The target is a DNA-binding MarR family transcriptional regulator from Paraburkholderia: MFDHCLYFNSSALARLTEREWTTAYAPFGLTPAQGFVLRVVLASPGSLSSEVASLLGIARPTATRLIDNLCDKELVERRQGEADAREWGVYPTQAGKALDRPITEASAQIARTLRSKIGRELFESTVSGMHDVRKALS

The starting design is a minibinder of 69 residues: SESPFTAAVRIIRMAIELKNELPPSKAARIVYESSLAYLEKLLREHRGELSPEDIRTAEELIAFARRKL

Here is the predicted structure of the unmutated complex.
Amino acid sequence: MFDHCLYFNSSALARLTEREWTTAYAPFGLTPAQGFVLRVVLASPGSLSSEVASLLGIARPTATRLIDNLCDKELVERRQGEADAREWGVYPTQAGKALDRPITEASAQIARTLRSKIGRELFESTVSGMHDVRKALS
Amino acid sequence: SESPFTAAVRIIRMAIELKNELPPSKAARIVYESSLAYLEKLLREHRGELSPEDIRTAEELIAFARRKL
Repeated sequence: MFDHCLYFNSSALARLTEREWTTAYAPFGLTPAQGFVLRVVLASPGSLSSEVASLLGIARPTATRLIDNLCDKELVERRQGEADAREWGVYPTQAGKALDRPITEASAQIARTLRSKIGRELFESTVSGMHDVRKALS
Repeated sequence: SESPFTAAVRIIRMAIELKNELPPSKAARIVYESSLAYLEKLLREHRGELSPEDIRTAEELIAFARRKL
């Protein structure tokens, strides 16, 4: 019924892919949202919560809550800025750093599985098209 | 592509190493418990799809991980 609607298809695809990443990250005790925040912090140690929010395209309160969840799990920690005491950078803990390779591989495995199910050409064109549309709408 | 079983085995072995190599931590405990629970769930739900060897591997890892709690 709504096969031509961008909103319908993007929402349905988001729910389908979220199920895959939920499975991939469950062994780590992480939701997909928590896992992606951890991956941002691992790639850019010292990021402010506002920078995490901007990079992931989520609201600042959402980013703060996810960072708090990761702090509670002792996978990240906040450190007060030396130059500006009001700034709190987010850093991975030793345990957070140890998850870098396994969580990256878990994501890569799901991506390979999806590529196999969908087919290489359709998978690559879809991801590229979604990225370009996301940039155009940003 | 890696099967869900192969991935589960790899992750619980990583969780065991993490628990052994890091100072005692909430993070290490959470990953250890979550990976164990995931492997238990996979065995419970997909036993009929696994070879006898894979079942034996899963049961041995579960027993080892429970003993090392």

The site is mostly helical and brings together three stretches of the target: P27 and F28, the run from D72 to L75, where a helix gives way to a loop, and the helical surface from Q94 to Q109. From the binder's first helix, I11 rests on target P27 and F28, and M14 on target F28 and P102. The binder's second helix begins against target D72 to L75, passes target L99 and continues over target P27.

All structures and outcomes here are computed, so the verdicts reflect predicted interface quality and not measured affinity. Each variant is made from, and compared with, the best design so far, called the reference. Substitutions always refer to the binder.

With I30L, in the second helix, predicted binding is essentially unchanged. Isoleucine lies against target K73, and leucine does the same. The two are hydrophobic isomers that differ in branching, and either can plausibly cover the nonpolar part of a lysine. The starting design remains the reference.

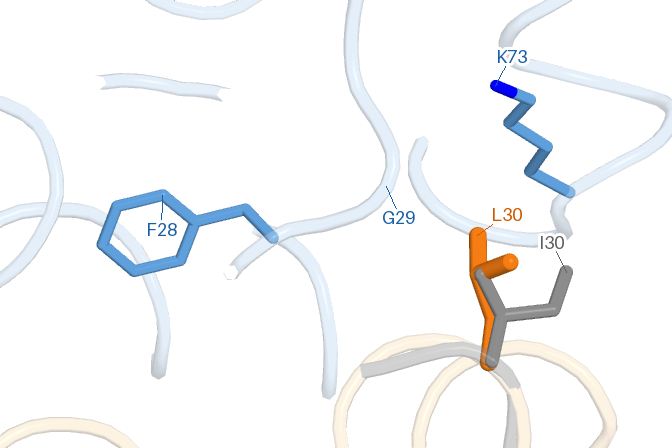
I30L near target F28, G29 and K73, with the old side chain in gray, the new one in orange and target residues in blue. Dashes in these pictures mark polar contacts in a single prediction; the text follows the consensus of the predictions, so the two can differ.

R10N and S34Y are made together, and predicted affinity falls sharply. In the reference, binder R10 in the first helix only grazes target E105 and Q109, while S34 in the second sits against target P27. The variant cannot be placed reliably on the target, so its contacts are unknown. A tyrosine ring may be too large for the space serine occupies, but the loss of arginine could also contribute.

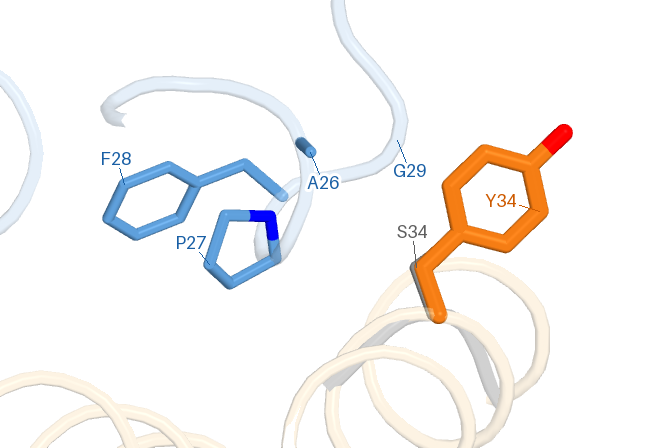
S34Y overlaid on the reference pose, with target A26, P27, F28 and G29.

Combining A27R with I30L gives a much lower predicted affinity. Binder A27, early in the second helix, makes a backbone-to-backbone hydrogen bond with target K73 and nestles against target E74 and L75. No dependable binding pose emerges after the change. Since I30L is tolerated alone, suspicion falls on the arginine, which brings bulk to a place where the main chains meet.

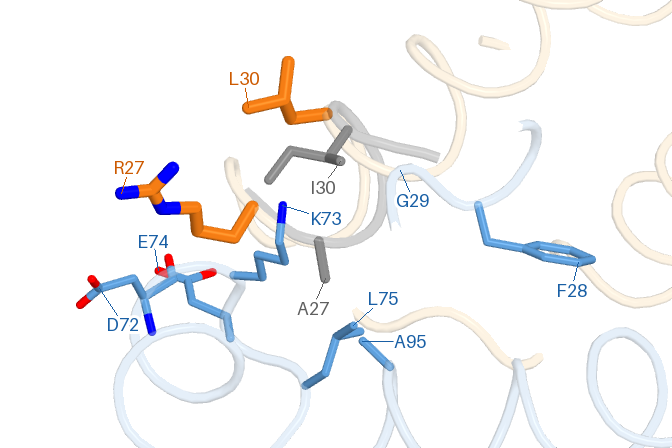
A27R and I30L among target F28, G29, D72 to L75 and A95.

K26S greatly reduces predicted binding. Binder K26, also in the second helix, hydrogen-bonds to the backbone of target D72 and lies along target D72 and E74, while its own backbone bonds to E74. A long, positive side chain suits this acidic pair. Serine has neither the reach nor the charge, which may be why the variant has no well-defined position on the target.

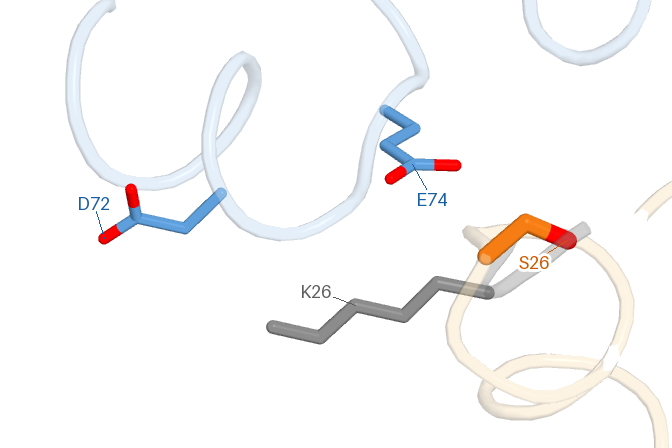
K26S beside target D72 and E74.

When the charge is reversed by K26E, predicted affinity is lower. The lysine's contacts give way to an uncertain pose, and repulsion from target D72 and E74 is a reasonable inference. Yet the drop is smaller than with neutral serine, so charge cannot be the whole explanation. Side-chain length may count as well.

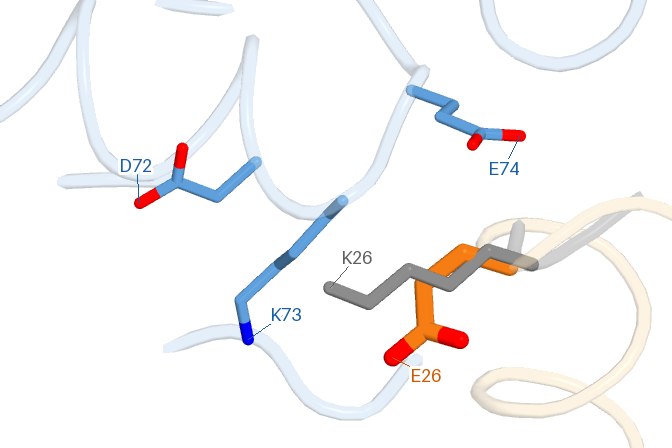
K26E beside target D72, K73 and E74.

M14Y, in the first helix, leaves predicted binding about the same. Methionine touches target F28 and P102. Tyrosine keeps the proline contact, gives up the phenylalanine and adds a hydrogen bond to the backbone of target A98. This looks like an even exchange of nonpolar packing for a polar bond, and the reference keeps its methionine.

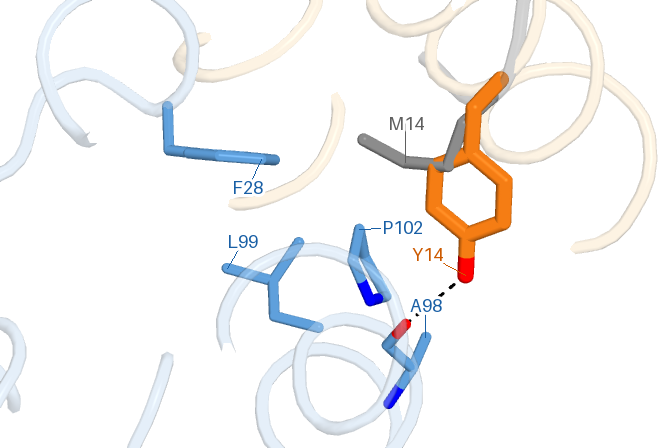
M14Y with target F28, A98, L99 and P102.

For K26N with S35W, predicted affinity falls steeply. Binder S35, in the second helix, sits against target P27, close enough for their backbones to hydrogen-bond. Tryptophan may crowd that junction, while asparagine removes the length and charge that lysine offers target D72 and E74. The modelled complex is unreliable, and the two effects cannot be separated.

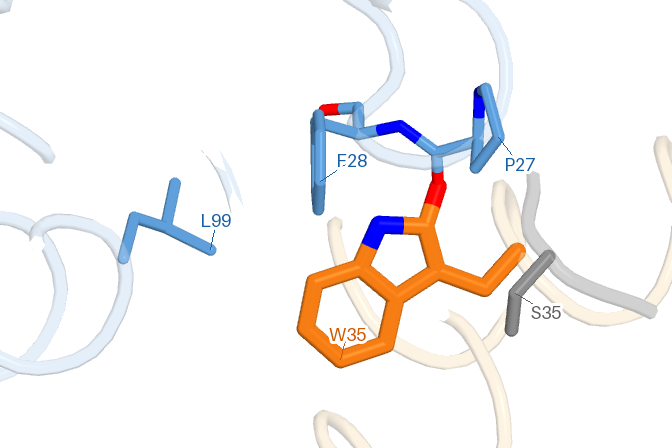
S35W with target P27, F28 and L99.

S35K on its own makes predicted affinity far lower. The close fit of serine on target P27 is replaced by no clear arrangement at all. Lysine has the same backbone atoms available for hydrogen bonding, so the likely problem is its length or charge. A backbone bond can depend on a side chain that lets the two chains approach.

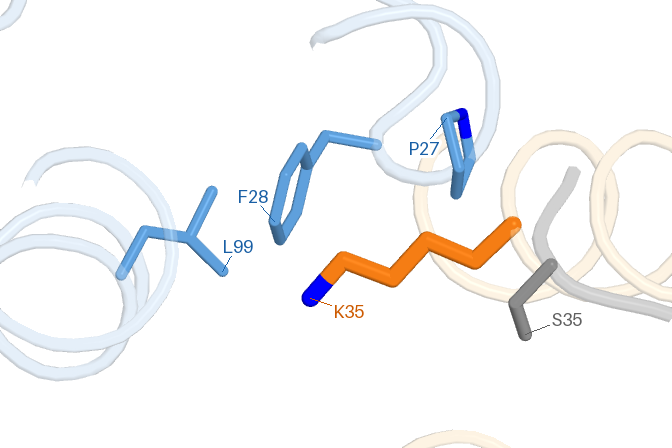
S35K superimposed on the reference pose, with target P27, F28 and L99.

Pairing L18H with K26Q strongly reduces predicted binding. Binder L18, in the first helix, only brushes target A98 and L99 in the reference, and the variant yields no trustworthy contacts. Glutamine keeps some of lysine's length but offers no positive charge to target D72 and E74. The result agrees with the other replacements of binder K26, although histidine may share responsibility.

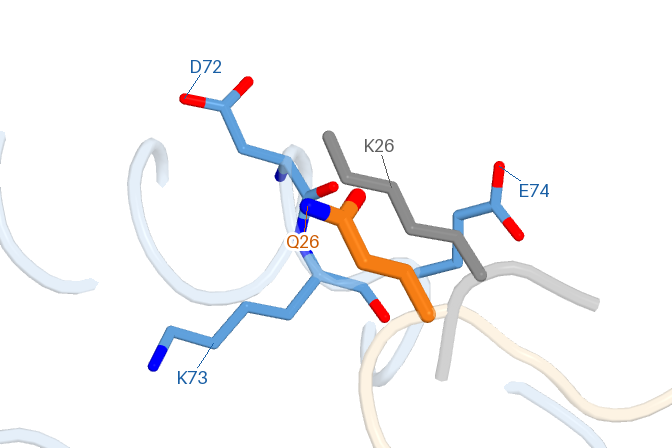
K26Q overlaid on the reference pose, with target D72, K73 and E74.

With A27R alone, predicted affinity is much lower. Alanine's snug fit against target E74 and L75 gives way to an undetermined pose, so arginine is sufficient for a large loss without I30L. One might expect a positive residue to suit target E74, but the room beside the backbone bond to target K73 seems to matter more.

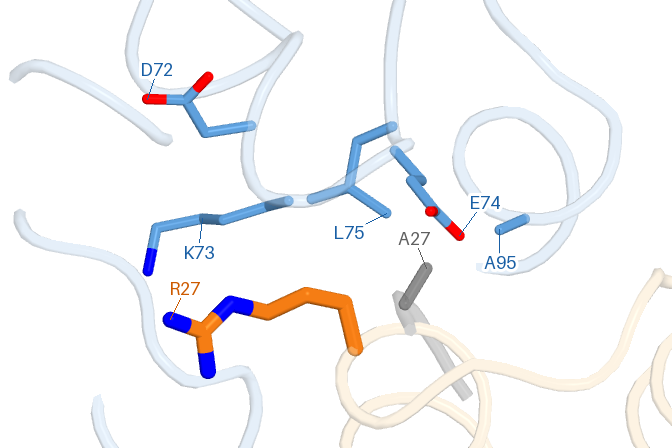
A27R with target D72 to L75 and A95.

The variant carrying S34Y and Y38L shows a large fall in predicted affinity. Binder S34 and Y38 are one helical turn apart and both lean on target P27, whereas neither replacement can be located with confidence. Both variants containing S34Y fare badly, which suggests crowding at the proline, though neither tests that substitution alone.

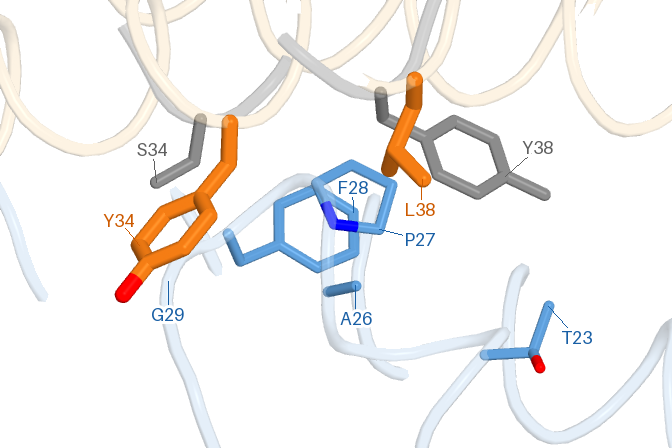
S34Y and Y38L with target T23, A26, P27, F28 and G29.

L22W together with A27S greatly reduces predicted binding. Binder L22, in the loop between the first two helices, rests on target Q94 and A95. Tryptophan needs much more room there, and serine puts a hydroxyl where alanine's methyl meets target L75. Either could disturb the fit, and no reliable pose is available to distinguish them.

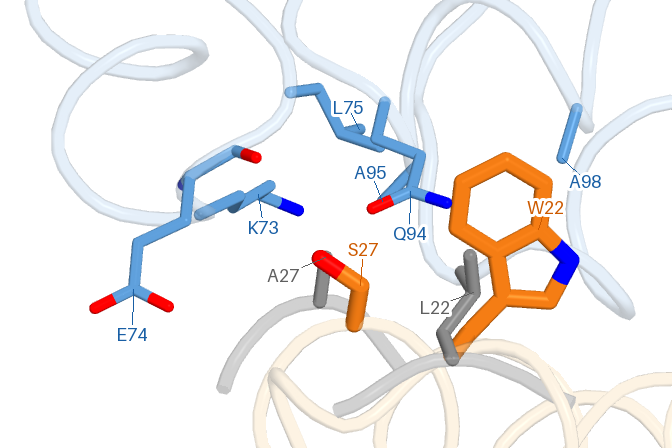
A27S and L22W laid onto the reference pose, with target K73 to L75, Q94, A95 and A98.

After the single substitution S34M, predicted affinity falls sharply. Serine fits against target P27, while the methionine variant has no convincing placement. Even a flexible hydrophobic side chain, ordinarily a good partner for proline, appears to be too much here. Together with the tyrosine variants, this points to a size limit at binder position 34.

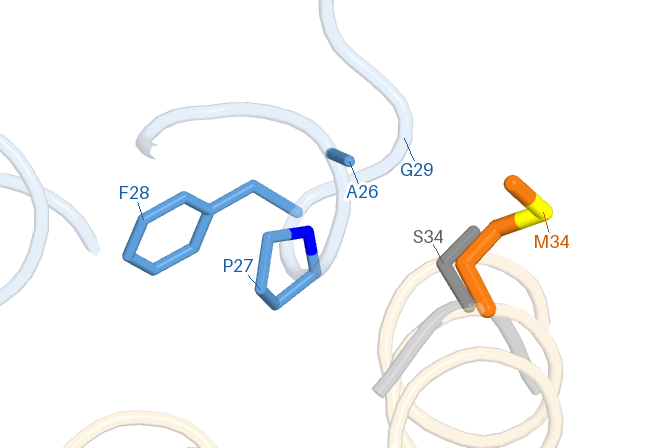
S34M with target A26, P27, F28 and G29.

R10T and Y38T leave predicted binding roughly unchanged. Binder T10 loses arginine's faint contact with target E105 and Q109, and T38 still touches target P27. Elsewhere, binder A7 takes over from E2 against target Q109, binder I11 and I12 reach target A106 and P27 respectively, and binder M14 leaves target F28. These shifts seem to balance, and an aromatic ring at binder position 38 is dispensable in this pairing. Neither substitution is kept.

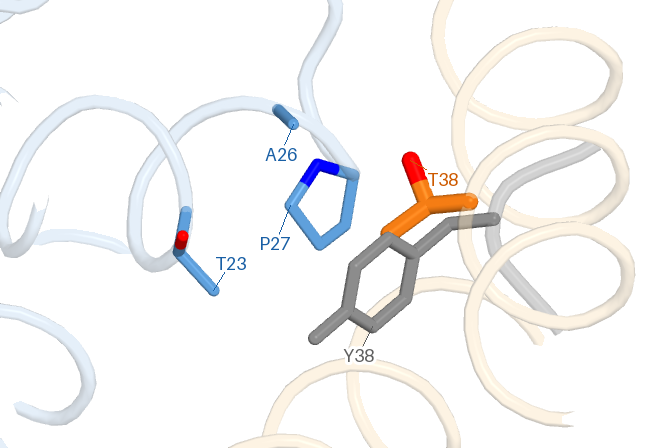
Y38T with target T23, A26 and P27.

With P52E, predicted affinity stays about level. The position lies in the binder's third helix, and neither proline nor glutamate makes a lasting contact with the target, which fits the lack of effect. The reference is still the starting design.

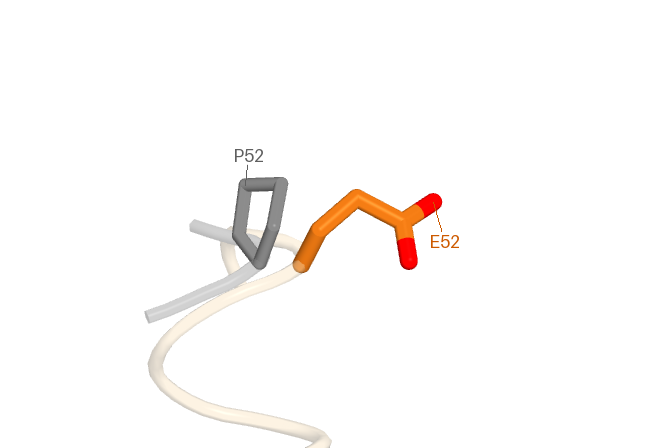
P52E, with no target residue near enough to be drawn.

A8K, in the first helix, makes predicted affinity rise sharply. Alanine has no stable target contact, and lysine only skims target T23, so its own contact hardly explains the gain. Its neighbors change more: binder A7 meets target Q109, and binder R10 forms a salt bridge with target E105, though it also approaches the like charge of target R112. Packing is lost between binder E2 and target Q109, binder I11 and target P27, and binder M14 and target F28. The benefit may come from the first helix settling differently on the site. This variant becomes the reference.

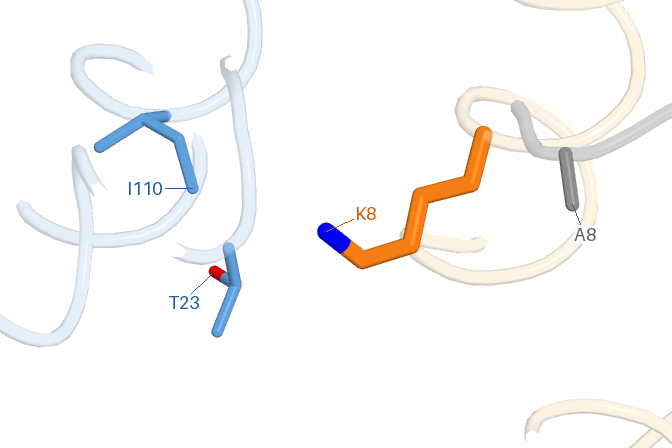
A8K with target T23 and I110.

Adding R13K and L18R improves predicted binding. Binder position 13, in the first helix, has no consistent target contact with either side chain. Binder L18 lies against target P102 in the current reference, whereas the new arginine finds no steady partner. The contacts do not explain the improvement, and neither substitution can be credited alone. Both join A8K in the reference.

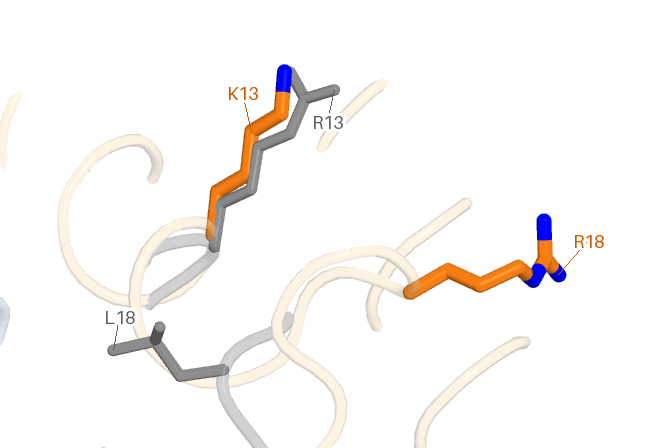
L18R and R13K, with the old binder laid onto the new pose and no target residue near enough to be drawn.

With K19Q, predicted affinity is much higher. Lysine, near the end of the first helix, has no persistent target contact, but glutamine lies against target A95 and hydrogen-bonds to its backbone. Next door, binder R18 now bonds to the backbone of target A98 and packs against target A98 and P102. Some packing disappears, that of binder R10 and M14 on target E105 and of binder I11 on target Q109, but the salt bridge stays. A neutral amide is generally easier to bury than a charged amine, and may let this end of the helix settle against the target. The substitution is kept.

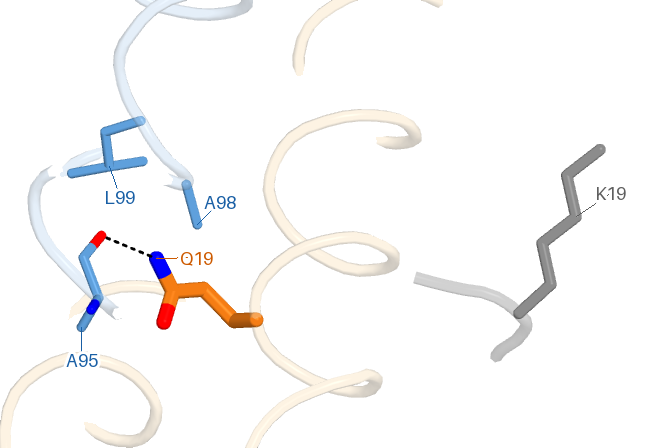
K19Q with target A95, A98 and L99, the old binder laid onto the new pose.

The best design overall carries A8K, R13K, L18R and K19Q, with a confidently modelled interface and a far higher predicted affinity than the start: SESPFTAKVRIIKMAIERQNELPPSKAARIVYESSLAYLEKLLREHRGELSPEDIRTAEELIAFARRKL

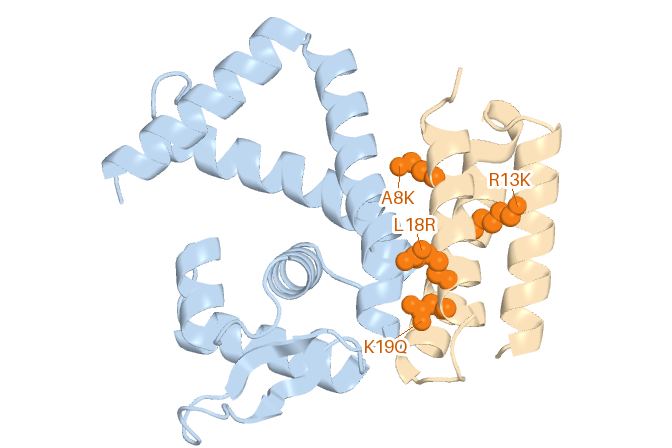
The whole final complex, with the target in pale blue, the binder in pale orange and side chains that differ from the start as orange spheres.

Against this target, the predictions favor a binder whose second helix approaches closely enough to share backbone hydrogen bonds with target K73 and P27. That appears to call for small side chains at binder positions 27, 34 and 35, here alanine, serine and serine, along with a lysine at 26 beside target D72 and E74. Enlarging the small residues or replacing that lysine are the changes to avoid. There is more latitude at binder position 30, which accepts leucine, and at 38, which accepts threonine at least alongside R10T.

On the first helix, the favored design covers target P27, F28 and P102 with nonpolar I11, I12, M14 and A15, and tyrosine is tolerated at 14 in the starting background. Binder V31 and L22 extend the packing to target L99 and Q94. Around this center, the predictions favor long polar side chains on the binder: lysine at 8, which is accompanied by a salt bridge from R10 to target E105, and glutamine at 19 beside arginine at 18, reaching the target backbone at A95 and A98.